User: I'm starting from two chains, and I'd like to learn what improves the second as a partner for the first.
Target, a ROK family protein from unclassified Caloramator: MTIHELSLMGDERAICAINRAAEYLGLAVANLINTFNPQLIVLGGDLIDVNDYYLNGTIENAKKYALPDLYESCTIKRADTKGDAIIKGATVLVLDNLFDNI
Starting binder, an 85-residue minibinder: SGDIVDEIVDHGIDIIETLIELVVKKLEKKGNTEKAKRFGKSAEEKLDNLKKALDDLDDDDADAKIDLVFDSLRGFIKDAQEALS

In silico complex, binder last:
């Protein structure tokens, strides 16, 4: 049984683990926002693709630590098609666009 | 469980790899080919050292693995900022 399935069943250890992971990833996203002032961050991965606790927790923690004006000008979303390749490609597109405007 | 720890660690590694590639490509696009080469080489060596350090940690020490990946990612972001400034 996957960590995703356990979390949907209300398993407290699975939910706690996901919340902790979201704190770390959210802080990383906030650091990217504060450093690069990106317009778009696309998140992907096997768990982030399917688990709303992980995605929403990541976004909530990013908002907590990011500079408010930079957070509000940045869209954070889940990859919407081909998975891992789109994550890496989407990240490249966002940073290239940002740096071209600078 | 160990599965979630592995996924967090792998996700952090994927972000680091993407960041390195992005910085190298951006520096090359600006014509800073020698700086791109130096950054890429240094960053890949740090990433290899991170992977070795993760392998050396006890499988049961989830906190240590997560802290190591997170602290390393913060360092790579700082290196990227410096390289692109």
């Amino acid at each position: 049984m996957t960590i995703h399935e356990l979390s949907l069943m209300g398993d407290e250890r699975a939910i706690c683990a996901i919340n902790r992971a979201a704190e770390y990833l959210g802080l990383a996203v906030a650091n990217l926002i504060n450093t690069f002032n990106p317009q778009l961050i696309v998140l992907g991965g096997d768990l982030i693709d399917v688990n709303d606790y992980y995605l929403n927790g990541t976004i909530e923690n990013a908002k907590k630590y990011a500079l408010p004006d930079l957070y509000e000008s940045c869209t954070i979303k889940r990859a919407d098609t081909k998975g891992d390749a789109i994550i890496k490609g989407a990240t490249v597109l966002v940073l290239d666009n940002l740096f071209d405007n600078i | 469980s160990g599965d979630i720890v592995d996924e967090i660690v792998d996700h952090g590694i994927d972000i680091i790899e993407t960041l390195i590639e992005l910085v190298v490509k951006k520096l090359e696009k600006k014509g800073n080919t020698e700086k791109a080469k130096r950054f890429g080489k240094s960053a890949e060596e740090k990433l290899d050292n991170l992977k070795k350090a993760l392998d050396d940690l006890d499988d049961d020490d989830a906190d240590a693995k997560i802290d190591l990946v997170f602290d390393s990612l913060r360092g790579f972001i700082k290196d990227a900022q410096e390289a692109l400034s």
Where do they meet?

Model: Everything here, structures and binding effects alike, is predicted by computation; nothing has been measured. The ROK family includes sugar kinases and transcriptional repressors. The modelled site on the target is mostly helical, with greasy residues such as A17, A21, L32 and F36, plus loops around G44, T91 and F99 to I102. The binder meets it with helices 1 and 3. On helix 1, I4 and I8 lie against target alanines, and K26 pairs with target D100. On helix 3, D63 pairs with target R20, F70 lies on Y24, and I77 lies on L32 and T35.

User: Take K26 on helix 1, which rests on target F99 and forms a salt bridge with D100. If K26Y went into the binder, would the complex be more or less stable?

Model: About equally stable, by prediction, so the parent stays as it is. Y26 sits against target I102 instead. The aromatic ring probably offers greasy contact that makes up for the lost charge pairing.

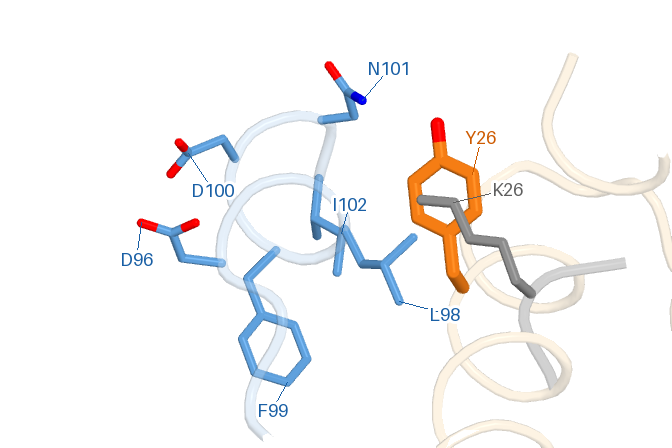
Close-up of K26Y, with the old side chain gray, the new one orange, and target residues including F99, D100 and I102 blue. Throughout, dashed lines are the polar contacts of just the one model drawn; only those that persist from model to model count as bonds in the text.

User: Near the end of helix 3, Q81 lies against target T35. If I introduce Q81T, does predicted binding go down?

Model: Yes, it is predicted to drop, and the parent is kept. The model doesn't settle on a placement for this variant, so its contacts can't be read. Threonine is shorter than glutamine, and may not reach T35 as well.

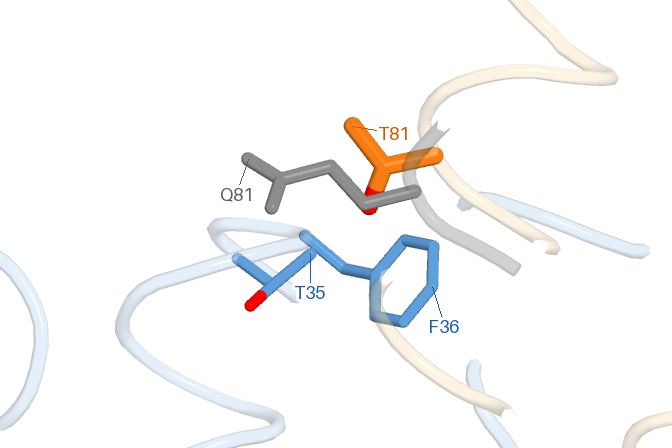
Close-up of Q81T beside target residues T35 and F36.

User: E17 is on helix 1 but has no lasting contact with the target. Is the E17R variant a weaker or stronger partner?

Model: Stronger, the prediction says, so E17R is carried forward into the parent. Yet R17 has no lasting contact with the target either. Elsewhere, binder I15 now touches L32 and I77 touches F36, but nothing in the contacts shows how a charge reversal at 17 would bring that about.

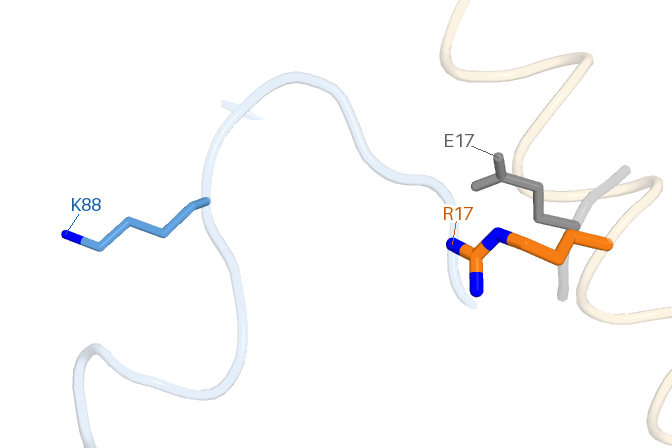
Close-up of E17R, with target residue K88 drawn.

User: Back to K26, which in this parent leans on target F99. Would the binder bind better or worse after K26Q?

Model: Worse, the model expects, and the parent stands. Q26 keeps no stable hold on the target. Glutamine has neither lysine's charge nor tyrosine's ring, which may be why it does less here than either.

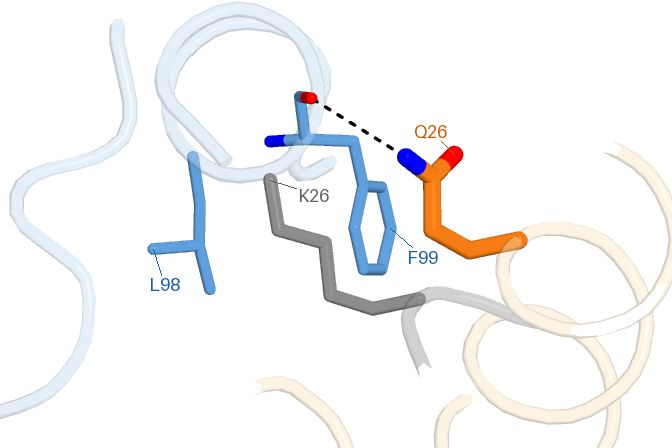
Close-up of K26Q near target residues L98 and F99.

User: And Q81 again, still against target T35. Does the Q81K variant bind the target less or more avidly than the parent?

Model: Equally avidly, as far as the prediction can tell, so the mutation isn't adopted. K81 still lies against T35. Lysine is long enough to keep that contact, which fits the idea that reach matters more at this position than the exact polar group.

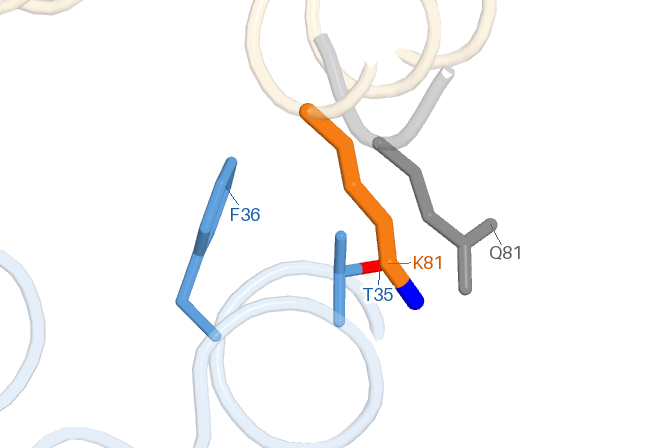
Close-up of Q81K beside target residues T35 and F36.

User: E7 on helix 1 hydrogen-bonds to the backbone of target L47 and I48 and lies on L47. If E7Q went in, would the complex be more or less stable?

Model: Less stable, according to the model; the parent is unchanged. Q7 only grazes target I3, and those hydrogen bonds are gone. I4, I8 and K26 pick up new neighbors, while I4, I15 and F70 each lose one. Glutamine can also hydrogen-bond, so the lost negative charge may matter, but the wider rearrangement blurs the cause.

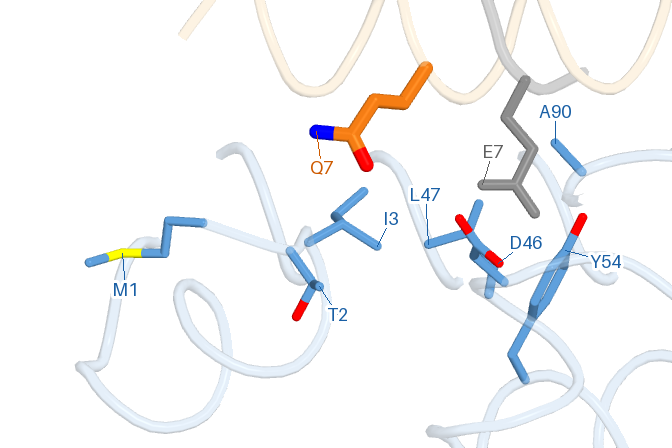
Close-up of E7Q among target residues I3, D46 and L47.

User: L84, at the end of helix 3, rests on target F99. If I introduce L84N, does predicted binding go down?

Model: Yes, a drop is expected, and the parent holds. N84 moves over to target I102, and I15 loses its contact with L32. A polar amide is probably a poorer match than leucine for these greasy neighbors, at least in this parent.

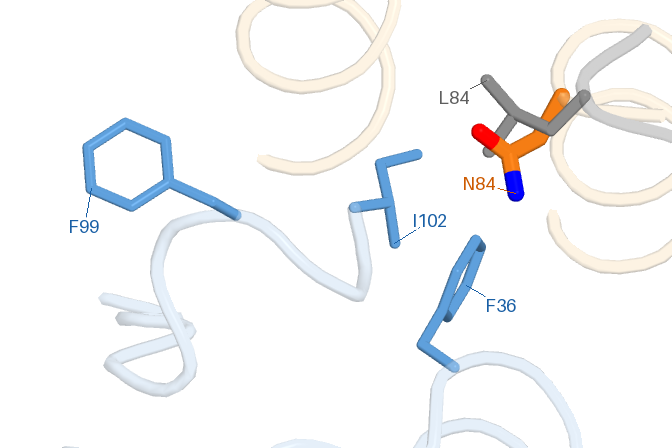
Close-up of L84N near target residues F36, F99 and I102.

User: I15, midway along helix 1, sits against target L32 and V92. Is the I15L variant a weaker or stronger partner?

Model: Weaker, it appears from the model, so isoleucine stays. L15 turns to T91 and L93 instead. Binder H11 gains a hydrogen bond to T91, while L22 loses F99. Both side chains are greasy and equal in size, so the difference in their branching is the likely reason.

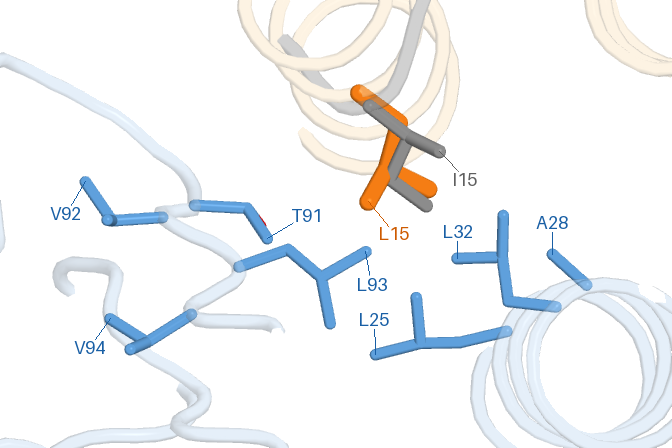
Close-up of I15L among target residues L32, T91, V92 and L93.

User: Next door, D14 hydrogen-bonds to target T91 and rests on it. Would the binder bind better or worse after D14N?

Model: Neither; predicted binding is similar, and the parent is retained. N14 touches A90 rather than T91, and I15, K26 and I77 each lose a contact. Since removing the charge costs little overall, the aspartate is probably not essential.

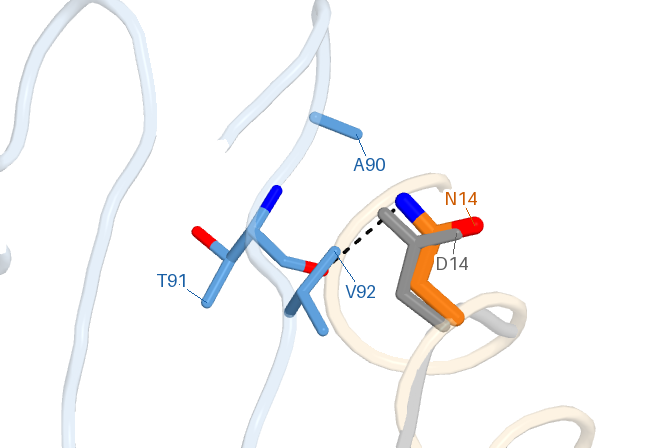
Close-up of D14N beside target residues A90, T91 and V92.

User: I77 on helix 3 nestles among target N31, L32, T35 and F36. Does the I77V variant bind less or more avidly than the parent?

Model: Less avidly, by prediction, so I77 is kept. V77 still reaches T35 and F36 but not N31 or L32, and H11 loses its hydrogen bond to the backbone of G44. Valine is one carbon smaller, which probably leaves this spot less well filled.

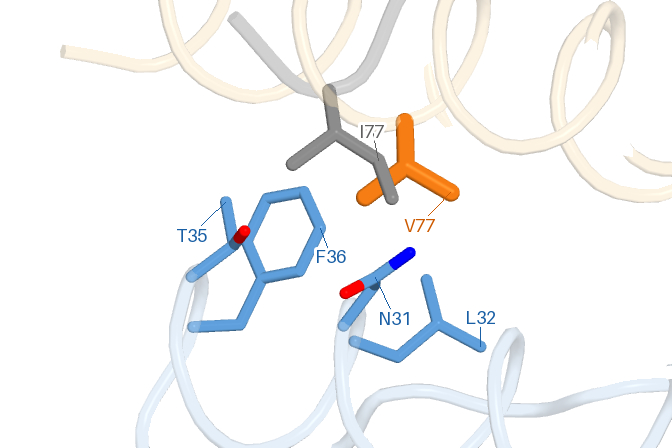
Close-up of I77V against target residues N31, L32, T35 and F36.

User: I15 once more, with its target neighbors L32 and V92. If I15H went into the binder, would the complex be more or less stable?

Model: Far less stable, the model predicts, and the parent remains. No reliable placement emerges, so there are no new contacts to interpret. Histidine is polar, and likely a poor fit for a spot lined by leucine and valine.

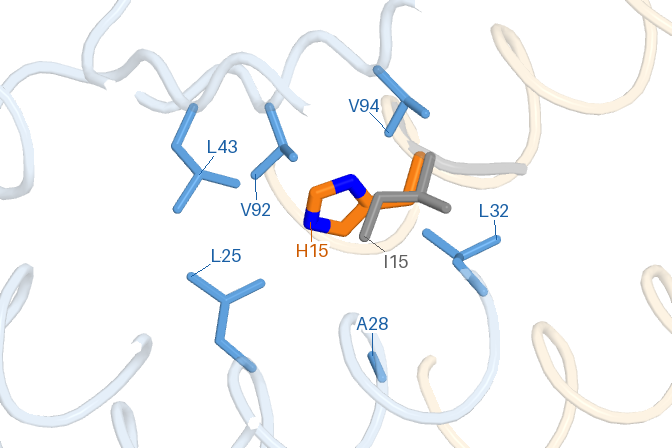
Close-up of I15H, laid onto the parent's pose, near target residues L32 and V92.

User: R74 on helix 3 only brushes target N31. If I introduce R74L, does predicted binding go down?

Model: No, it is predicted to go up, and R74L joins E17R in the parent. L74 settles against target L27, A28 and N31. The whole binder shifts too: I8 and I66 both reach A17, and D63 lies on R20, while E7 gives up its contacts with L47. A greasy side chain probably suits L27 and A28 better than a charged one.

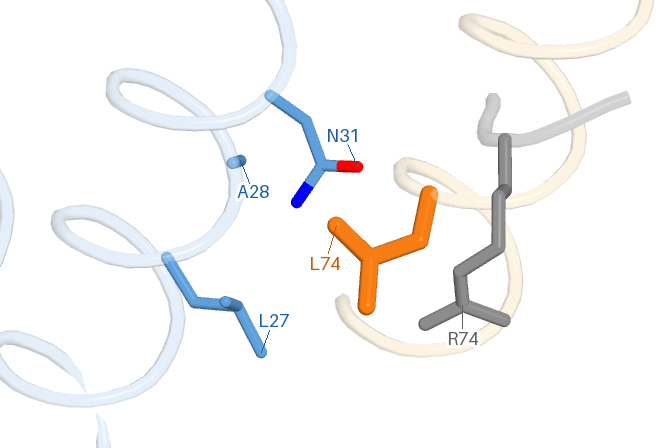
Close-up of R74L against target residues L27, A28 and N31.

User: Then what about a larger greasy residue there, in place of L74 on L27, A28 and N31? Is the L74F variant a weaker or stronger partner?

Model: Weaker, in the model's estimate, so leucine stays. F74 keeps L27 and A28 but loses N31. Nearby, I66 trades A17 and R20 for Y24, and D67 lets go of Y24. The ring is probably too bulky to fit without disturbing its neighbors.

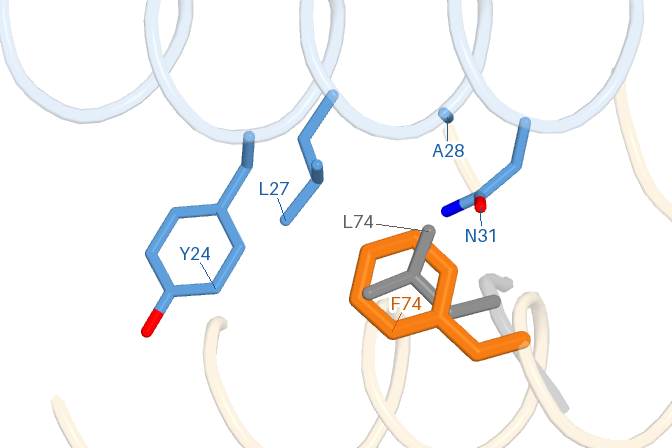
Close-up of L74F among target residues Y24, L27, A28 and N31.

User: In this shifted parent, L84 touches target F36 and I102. Would the binder bind better or worse after L84N?

Model: About the same, the prediction suggests, and the parent is left alone. N84 keeps F36 but not I102, and K26 loses its salt bridge with D100. The same mutation looked harmful in the earlier parent, so its cost seems to depend on how the binder sits.

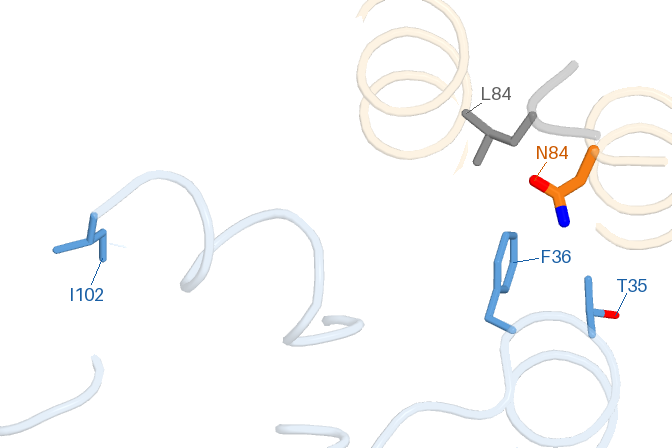
Close-up of L84N in the shifted parent, near target residues T35, F36 and I102.

User: I8 on helix 1 fits against target I3, A17 and A21. Does the I8F variant bind less or more avidly than the parent?

Model: Much less avidly, the model says, so I8 is retained. F8 touches A21 and Y24, the binder shifts, and H11 loses its contact with I48 and its hydrogen bonds to Y54 and the G44 backbone. Phenylalanine is probably too large for this space.

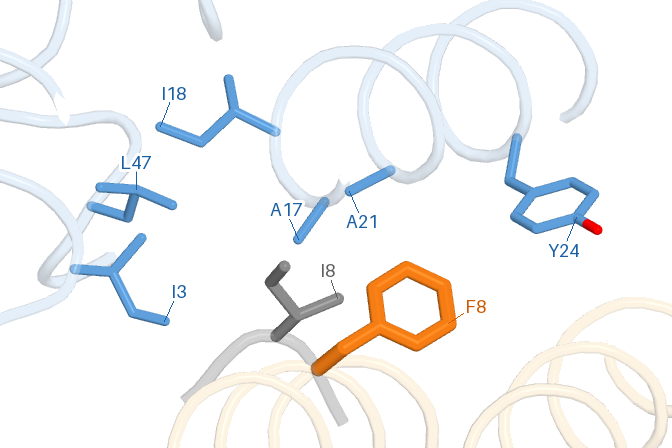
Close-up of I8F among target residues I3, A17, A21 and Y24.

User: L22, further along helix 1, makes only slight contact with target I102. If L22M went in, would the complex be more or less stable?

Model: Roughly as stable, by prediction, and the parent doesn't change. M22 rests on L95, while K26 loses its salt bridge with D100. Methionine is also greasy and similar in size, which likely explains the tolerance.

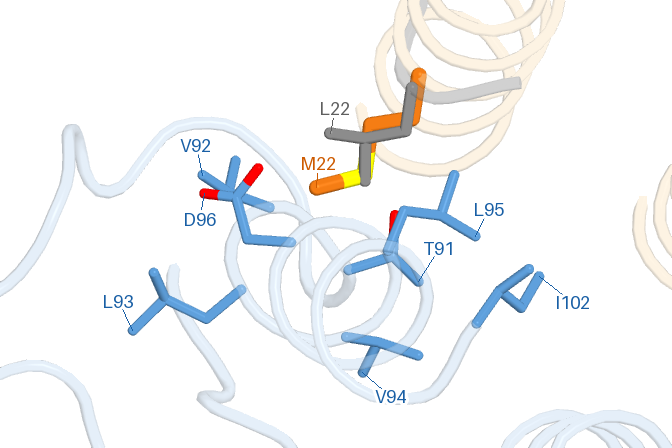
Close-up of L22M near target residues L95 and I102.

User: F70 on helix 3 lies on target A21, Y24 and L25. If I introduce F70Y, does predicted binding go down?

Model: Yes, it is expected to fall, so F70 is kept. Y70 holds Y24 and L25 but not A21, I66 loses A17 and R20, and K26 loses its salt bridge. The added hydroxyl is probably unwelcome on this largely greasy surface.

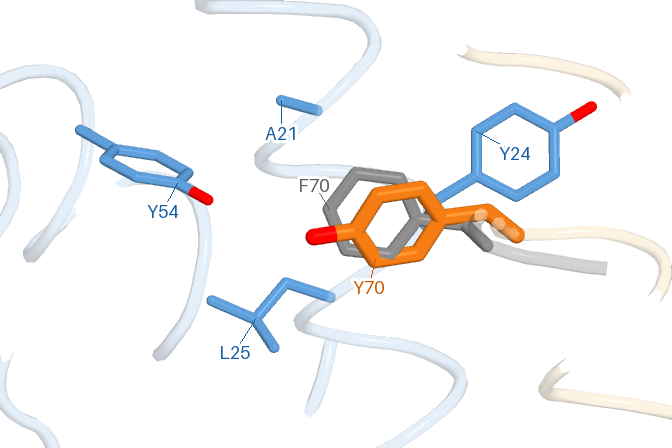
Close-up of F70Y against target residues A21, Y24 and L25.

User: K30, near the end of helix 1, just grazes target D100. Is the K30Y variant a weaker or stronger partner?

Model: Stronger, the model indicates, and K30Y is carried forward. Y30 hydrogen-bonds to D100, and I4 gains R13. Less helpfully, E7 now sits near target D46, which carries the same charge. The new hydrogen bond is the likeliest source of the gain.

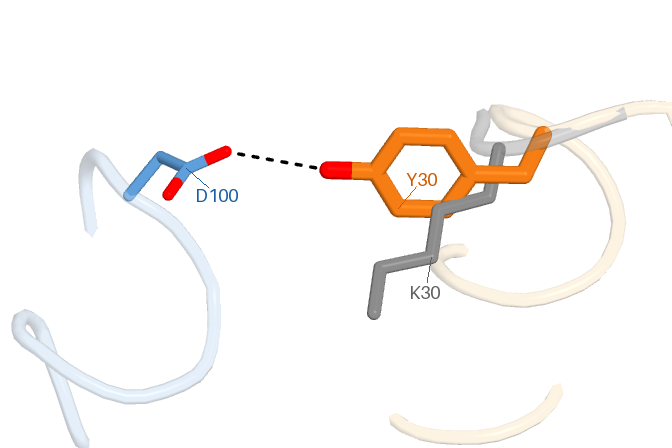
Close-up of K30Y beside target residue D100.

User: So which design is best overall?

Model: The one combining E17R, R74L and K30Y, predicted to bind far better than the starting binder.
Best design: SGDIVDEIVDHGIDIIRTLIELVVKKLEKYGNTEKAKRFGKSAEEKLDNLKKALDDLDDDDADAKIDLVFDSLLGFIKDAQEALS

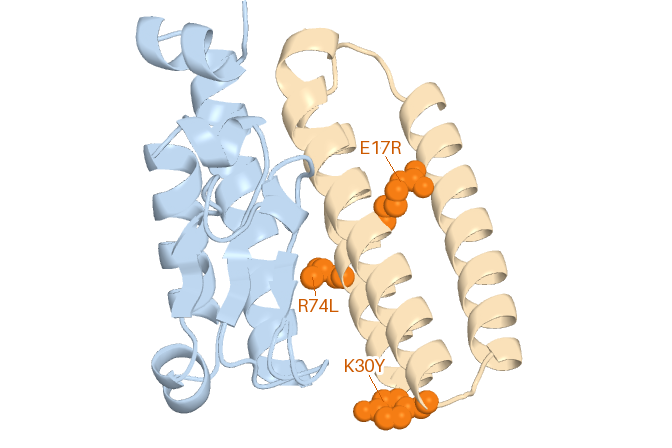
The whole final complex, with the target pale blue, the binder pale orange, and the side chains that differ from the start as orange spheres.

User: What does this target want from a binder?

Model: The predictions favor two helices with closely fitted greasy residues. On helix 1, keep isoleucine at 8 and 15: phenylalanine at 8 and histidine at 15 are predicted to be very costly, and even leucine at 15 does worse. On helix 3, F70, L74 and I77 cover the stretch from A21 to L32. Here the model disfavors an added hydroxyl at 70, a charged or bulkier side chain at 74, and a smaller one at 77.

Polar groups seem to belong at the edges. Tyrosine at 30 can hydrogen-bond to D100. Position 26 favors lysine, or perhaps tyrosine, which was only tried in the starting binder; glutamine looks poor. D63 and D67 pair with R20 in the final model, though neither was varied. Position 81 seems to need reach, which glutamine and lysine have and threonine lacks.

Some positions are more forgiving: D14N and L22M change little, and L84N depends on the parent. Two lessons stay uncertain. E7Q looks harmful, yet R74L is favored even though E7 loses its L47 contacts in that model. E17R is favored without any direct contact to explain it.